# Mutating a nanobody against a MoaF-like domain-containing protein

The target is a MoaF-like domain-containing protein: MDIIGKNFQVQFGETRAILTFQSETTLSFSIKEIEGKAVETSETVQVKLTELRPRLYLVTWKEKNGNTVSQVQDYELGVVYSNWTTPDGELKSLKGTLSKV

The starting nanobody, numbered sequentially along its chain: EVQLVESGGRLVRTGGSLRLSCAASGFLAGYFGMGWFRQAPGKEREVVAAIDQGGGTTWHADFVKGRFTISRDNAKNTVYLQMNSLKPEDTAVYYCAASLDDTRLPDEENYIYWGQGTQVTVSS

Backbone model:
């Protein structure tokens, strides 16, 4: 996997995070901005990573706050599609950019 | 936008119990650590208890240890302060707040969203 150990920024409007795959099963994320406000929070999660095509992945994980996240990450086109589902079932779907840091 | 609304403050007798609630709104509210603060008349606001975004790490001020317990239910976007063995010295306005850095829970400087407060009065 060419992406493992490398830092990538995802940007969804004014919400921004740094993603690092520690392995094919482990992702660390560090949220830097939420809706225009600087924040400092991070988490390392267990992921299911599926290669859909070269440099195109479906990645899913659960977070300690109870959110479930599903993303399609396109490293060729530099785009990401992300679905967040809250513990009570609210769904948010966003398209963003994905770039190497 | 994150908004915080406290409820549950009321008059109780010394030795009584009370549970405060803080309803958080906003899709991304689950990414914040949360804290309870209090301010009595003529005193500075002080941190009472705090909890990380997942609920796995809590912090409690020494003056409430063994009596107050912070918890959260992310399915309801709600943070709680269970207050037992209440004393007249616990009389204050209690505020809920959201922290931009849940690794430094007692540090008031990191709290960026605040509720309006709820009054707790403990009578003799």
């Amino acid at each position: 996997m060419d992406i493992i150990g490398k830092n990538f920024q995802v940007q969804f409007g004014e919400t921004r995070a740094i993603l690092t795959f520690q392995s094919e099963t482990t992702l660390s994320f560090s949220i830097k901005e939420i809706e225009g406000k600087a924040v400092e929070t991070s988490e390392t999660v267990q992921v299911k990573l599926t290669e859909l095509r070269p440099r195109l992945y479906l990645v899913t994980w659960k977070e300690k706050n109870g959110n479930t996240v599903s993303q399609v990450q396109d490293y060729e086109l530099g785009v990401v599609y992300s679905n967040w589902t809250t513990p009570d079932g609210e769904l948010k779907s966003l398209k963003g950019t994905l770039s190497k840091v | 936008e994150v908004q915080l609304v406290e409820s549950g403050g009321r008059l109780v007798r010394t030795g009584g119990s009370l549970r405060l609630s803080c309803a958080a709104s906003g899709f991304l509210a689950g990414y914040f650590g949360m804290g309870w603060f209090r301010q009595a008349p003529g005193k500075e606001r002080e941190v009472v208890a705090a909890i990380d975004q997942g609920g796995g790490t809590t912090w409690h001020a020494d003056f409430v240890k063994g009596r107050f317990t912070i918890s959260r239910d992310n399915a309801k976007n709600t943070v709680y302060l269970q207050m037992n063995s209440l004393k007249p010295e616990d009389t204050a306005v209690y505020y809920c707040a959201a922290s931009l850095d849940d690794t430094r829970l007692p540090d008031e400087e990191n709290y960026i969203y605040w509720g309006q407060g709820t009054q707790v009065t403990v009578s003799s």

All structures and binding effects here are computed, not measured.

## Step 1: F27->L/G54->W

In simulations, the F27->L/G54->W variant is predicted to bind less favorably than the parent (the best design so far, here the starting one). The binder's F27, in CDR1, rests against target W84, T86 and K92, while its G54, in CDR2, grazes target K64 and N65. The variant has no reliable pose, so either the lost ring or the added bulk could be responsible. Both mutations are dropped.

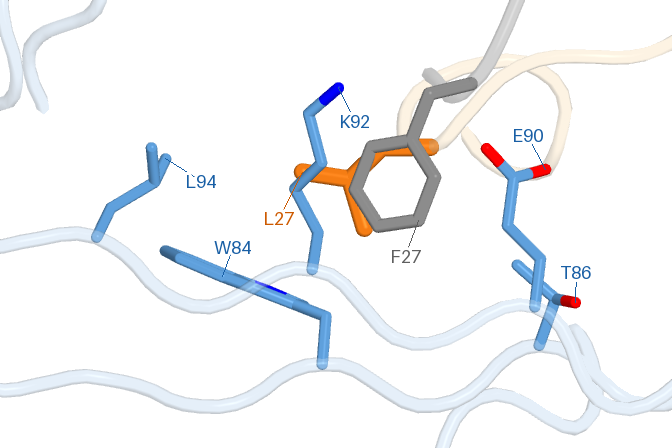
F27->L near target W84, T86 and K92, with the old side chain gray, the new one orange and target residues blue. Only one of the repeated predictions is pictured each time, with dashes for its possible hydrogen bonds; only those that persist from model to model count as bonds in the text.

## Step 2: Q53->P

Carrying Q53->P, the binder is impaired in predicted binding, so the parent stays. Q53, in CDR2, hydrogen-bonds to target T41 and leans on target K64. Proline has no polar side chain and restricts the backbone. Either could matter, but its placement is uncertain.

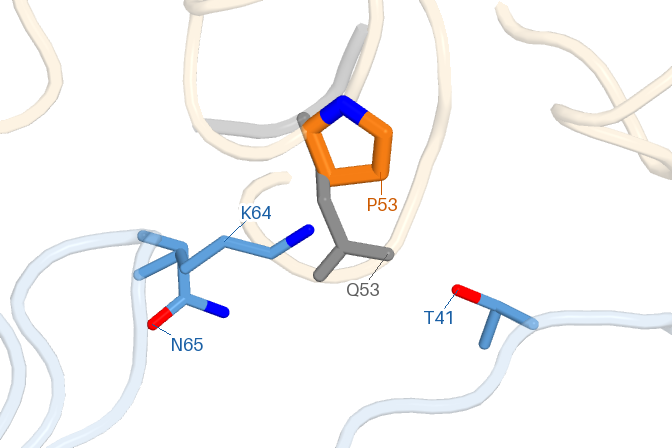
Q53->P beside target T41, K64 and N65.

## Step 3: Y31->I

With Y31->I, the binder is predicted to bind worse than the parent. Y31, in CDR1, nestles against target I31 and E63 and hydrogen-bonds to target E63, N67 and W84. Isoleucine keeps hydrophobic character but lacks the ring and hydroxyl, which probably explains the loss, although no clear pose emerges. Tyrosine stays.

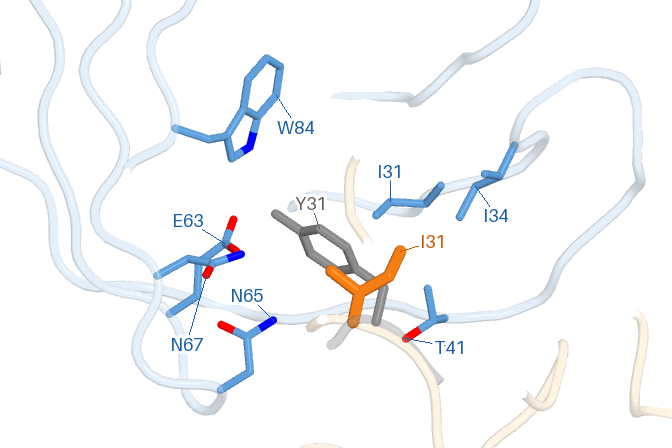
Y31->I among target I31, E63, N67 and W84.

## Step 4: Y31->L

For Y31->L, computed binding deteriorates relative to the parent, and the mutation is discarded. Leucine branches farther from the backbone than isoleucine, yet also leaves the pose unresolved. That suggests the trouble lies in losing tyrosine's reach and hydrogen bonds, wherever the replacement branches.

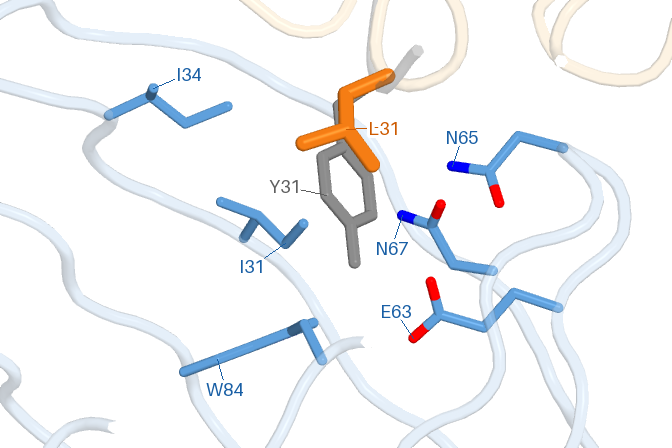
Y31->L laid onto the parent's pose, near target I31, E63, N67 and W84.

## Step 5: G30->Q

The G30->Q variant is predicted to bind less favorably than the parent and is set aside. G30, in CDR1, hydrogen-bonds through its backbone to target N65. Glycine allows close approaches and unusual backbone angles, which glutamine may disturb, though there is no dependable structure to confirm this.

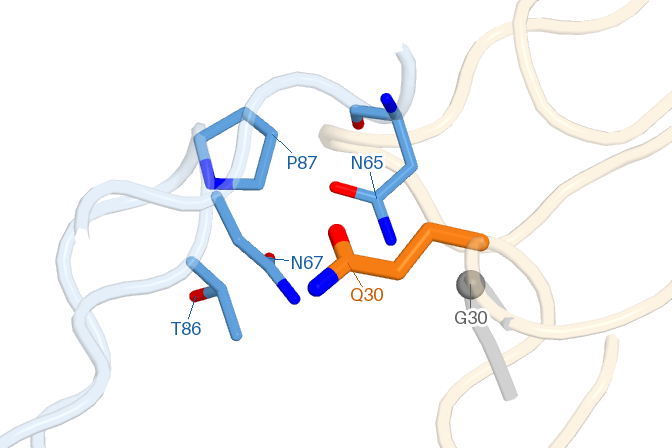
G30->Q laid onto the parent's pose, near target N65, N67, T86 and P87.

## Step 6: Y31->I/D101->S

Carrying Y31->I/D101->S, the binder is expected to be weaker than the parent. D101, in CDR3, touches the similarly charged target E40, so a neutral serine could ease repulsion. Any such relief apparently fails to offset losing the tyrosine. The pose is uncertain, and neither mutation is kept.

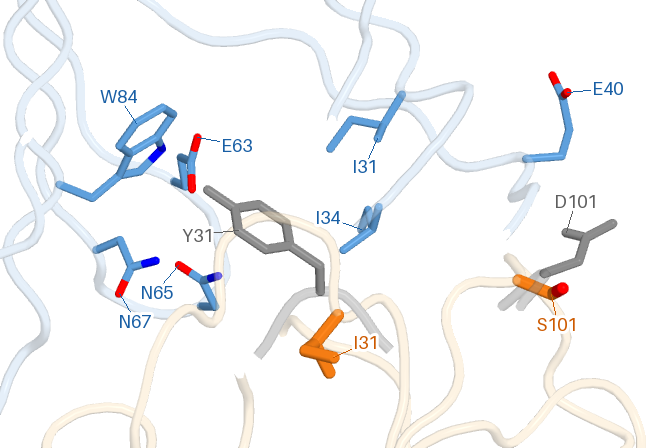
Y31->I/D101->S with target E40, E63, N67 and W84.

## Step 7: Y31->I/L100->V

With Y31->I/L100->V, the binder is computed to bind worse, so the parent stands. L100, in CDR3, lies against target V39 and shares a backbone hydrogen bond with target E40. The shorter valine could preserve that bond, but the variant cannot be placed reliably. Since Y31->I already hurts alone, valine's own effect is unclear.

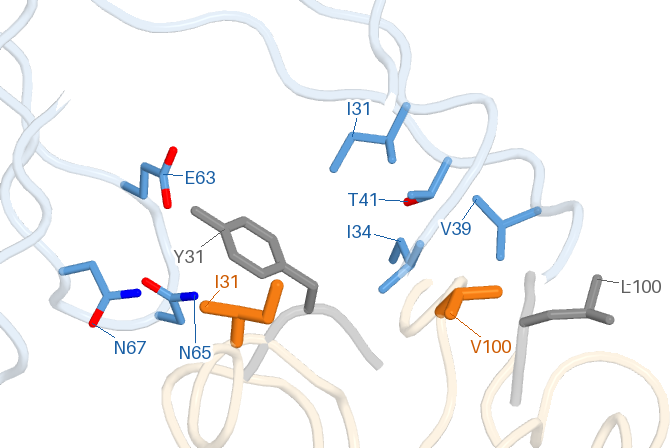
Y31->I/L100->V with target I31, V39, E63 and N67.

## Step 8: Y31->T/G54->Y

For Y31->T/G54->Y, predicted binding falls below the parent's, and both mutations are dropped. Threonine has a hydroxyl, but is probably too short to reach tyrosine's partners. At binder position 54, a large ring replaces glycine near target K64 and N65. The geometry is unsettled, and the effects cannot be separated.

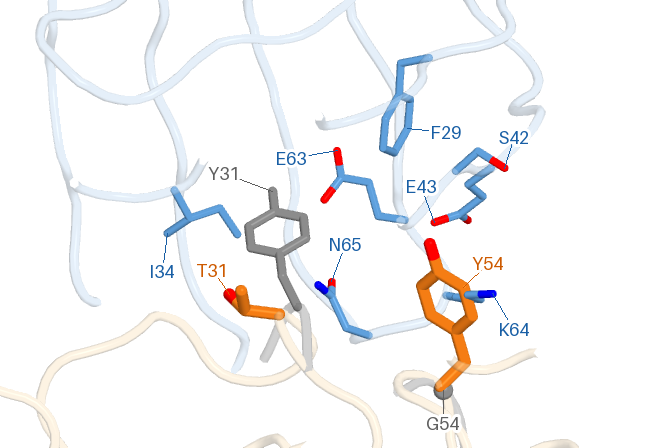
Y31->T/G54->Y laid onto the parent's pose, near target I34, E63, K64 and N65.

## Step 9: Y31->V

In simulations, the Y31->V variant is predicted to bind less favorably than the parent, so tyrosine remains. Like isoleucine and leucine, valine yields no trustworthy pose. Its side chain cannot hydrogen-bond to target E63, N67 or W84, suggesting again that hydrophobicity alone does not satisfy this partly polar site.

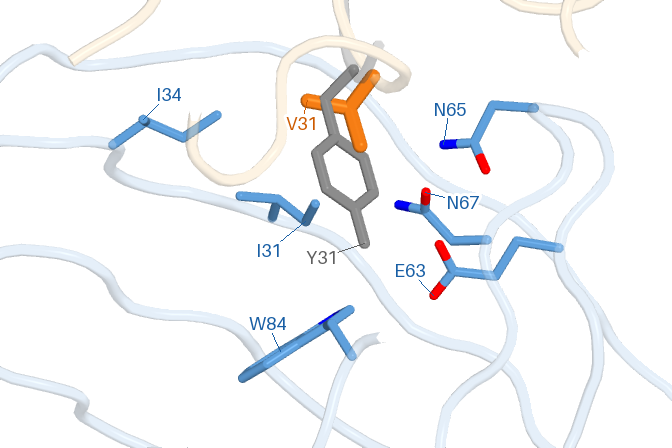
Y31->V among target I31, E63, N67 and W84.

## Step 10: Q53->P/L100->A

Carrying Q53->P/L100->A, the binder is greatly improved in predicted binding and becomes the new parent. Its P53 gives up the hydrogen bond to target T41 and only brushes the surface. Its A100 retains both the contact with target V39 and the backbone bond to target E40.

Elsewhere, binder D52 gains a salt bridge with target K64, and binder D102 gains a backbone hydrogen bond with target E40. Binder L28 now meets target K92, while binder F27 leaves target W84 and K92.

A smaller residue at 100 may let CDR3 settle closer to the target's backbone. Because Q53->P alone is unfavorable, L100->A makes the difference when proline is present. Whether alanine needs the proline is untested.

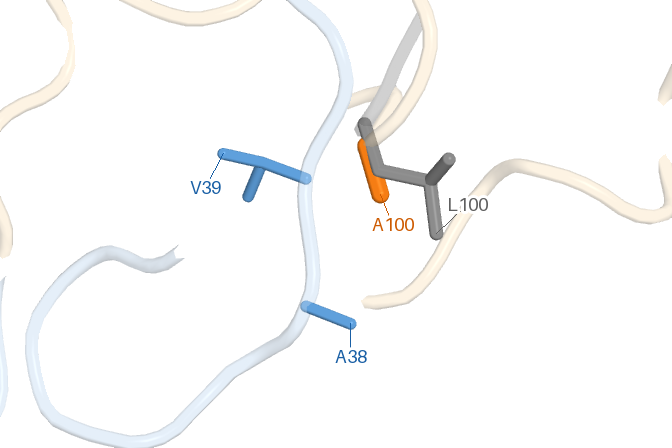
L100->A beside target A38 and V39.

## Step 11: G54->S/A100->N

With G54->S/A100->N, the binder is predicted to bind far worse than the new parent, and neither mutation survives. Asparagine brings a larger, polar group to where alanine meets the hydrophobic target V39, and serine may crowd CDR2 near target K64 and N65. Without a well-defined pose, both explanations remain tentative.

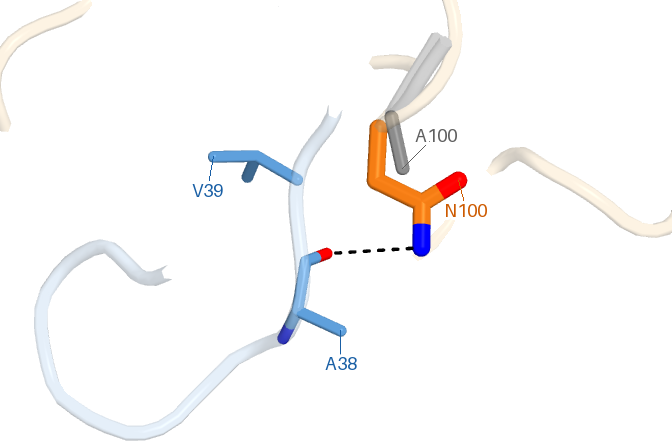
A100->N beside target A38 and V39.

## Step 12: D101->H/Y113->E

For D101->H/Y113->E, computed binding deteriorates sharply, so the parent stays. Both CDR3 positions keep their partners and add polar interactions: H101 hydrogen-bonds to target E40, and E113 forms a salt bridge with target K37. Binder E1 also gains a backbone bond to target E35, and binder F27 touches target W84 and T86.

However, the binder loses D52's salt bridge to target K64, D102's hydrogen bond to target T41 and L28's contact with target K92. These losses may outweigh the gains, so attractive local pairings need judging alongside the whole interface.

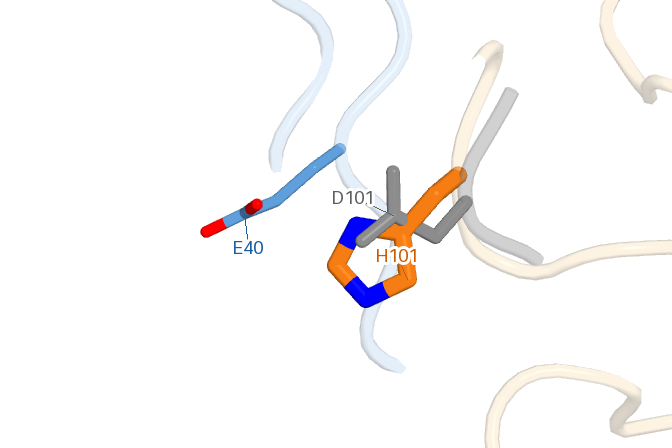
D101->H beside target E40.

## Step 13: L28->Q/F32->Y

The L28->Q/F32->Y variant is expected to bind far less favorably than the parent and is discarded. In CDR1, L28 contacts target I34 and K92, while F32 covers target I34 and V39. Both mutations add polar groups around a hydrophobic patch, where burying them could be costly. The pose is unreliable, and neither can be blamed alone.

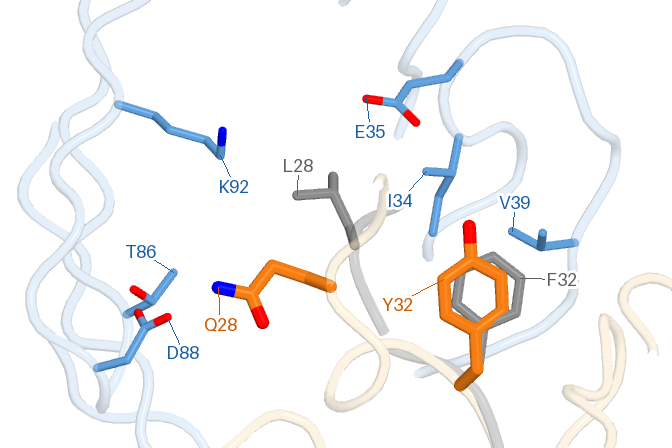
L28->Q/F32->Y laid onto the parent's pose, near target I34, V39 and K92.

## Step 14: P53->S/A100->I

Carrying P53->S/A100->I, the binder is severely impaired in predicted binding, and the parent is retained. Isoleucine restores bulk beside target V39, possibly pushing CDR3 away from target E40, while serine may loosen CDR2. This fits a preference for a small residue at 100, but a double mutant with uncertain geometry cannot prove it.

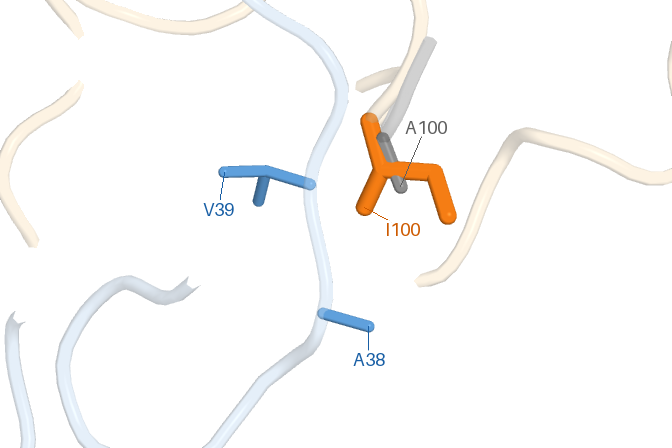
A100->I beside target A38 and V39.

## Step 15: F32->A

With F32->A, the binder is expected to bind worse than the parent, so phenylalanine stays. Its ring reaches target I34 and V39, whereas alanine makes no lasting contact. Binder F27 regains target W84 and K92, but binder L28 and A75 part from target K92 and P87, respectively, and binder D102 loses its backbone bond to target E40. The ring seems both to cover the patch and to help seat the nanobody.

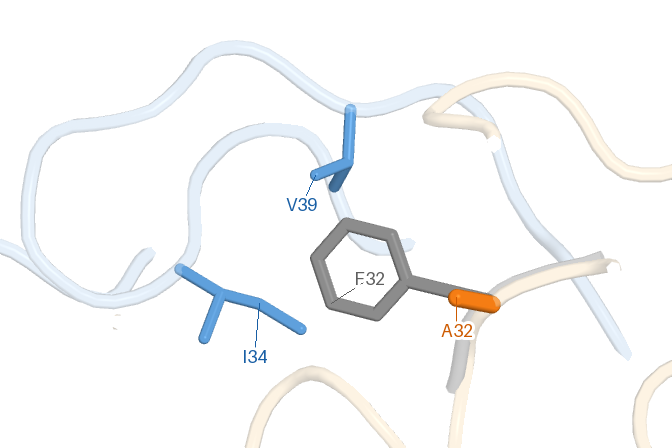
F32->A beside target I34 and V39.

## Step 16: G56->D

For G56->D, predicted binding improves on the parent, and the mutation is kept. Neither glycine nor aspartate at this CDR2 position touches the target consistently, so the contacts do not explain the gain. Altered loop flexibility or longer-range electrostatics are only possibilities.

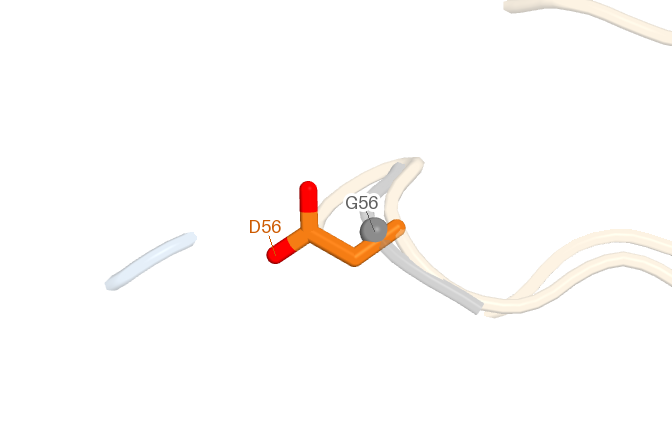
G56->D, with no target residue close enough to be drawn.

## The final design and what this target wants

The best design carries Q53->P/G56->D/L100->A. Its interface is confidently modelled, and it is predicted to bind far better than the start.

Its sequence: EVQLVESGGRLVRTGGSLRLSCAASGFLAGYFGMGWFRQAPGKEREVVAAIDPGGDTTWHADFVKGRFTISRDNAKNTVYLQMNSLKPEDTAVYYCAASADDTRLPDEENYIYWGQGTQVTVSS

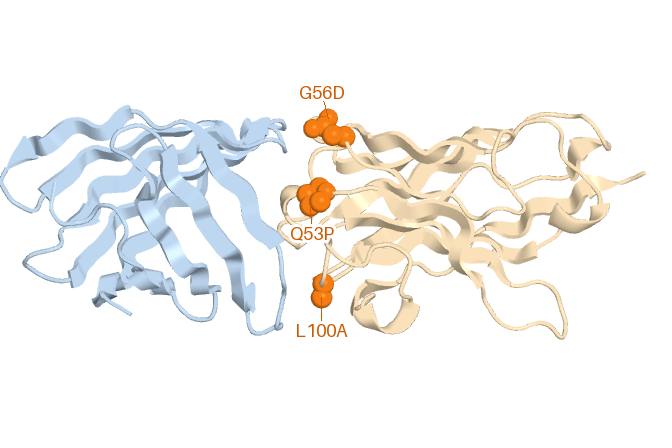
The final complex, with the target pale blue, the binder pale orange and the side chains changed from the start as orange spheres.

The predictions favor aromatic anchors in CDR1: tyrosine at 31 to hydrogen-bond with target E63, N67 and W84, and phenylalanine at 32 to cover target I34 and V39. They also favor keeping glycine at 30 beside target N65.

In CDR3, they favor a small alanine at 100 against target V39, with the backbones of binder A100 and D102 bonded to target E40. In CDR2, the preferred design pairs its D52 with target K64 and has aspartate at 56, while proline at 53 is supported only alongside A100.

The predictions argue against replacing either aromatic anchor with a smaller side chain. More tentatively, since the evidence comes from paired mutations, they disfavor enlarging binder G54, adding polar groups around target I34 and V39, and gaining new polar contacts at the expense of existing ones.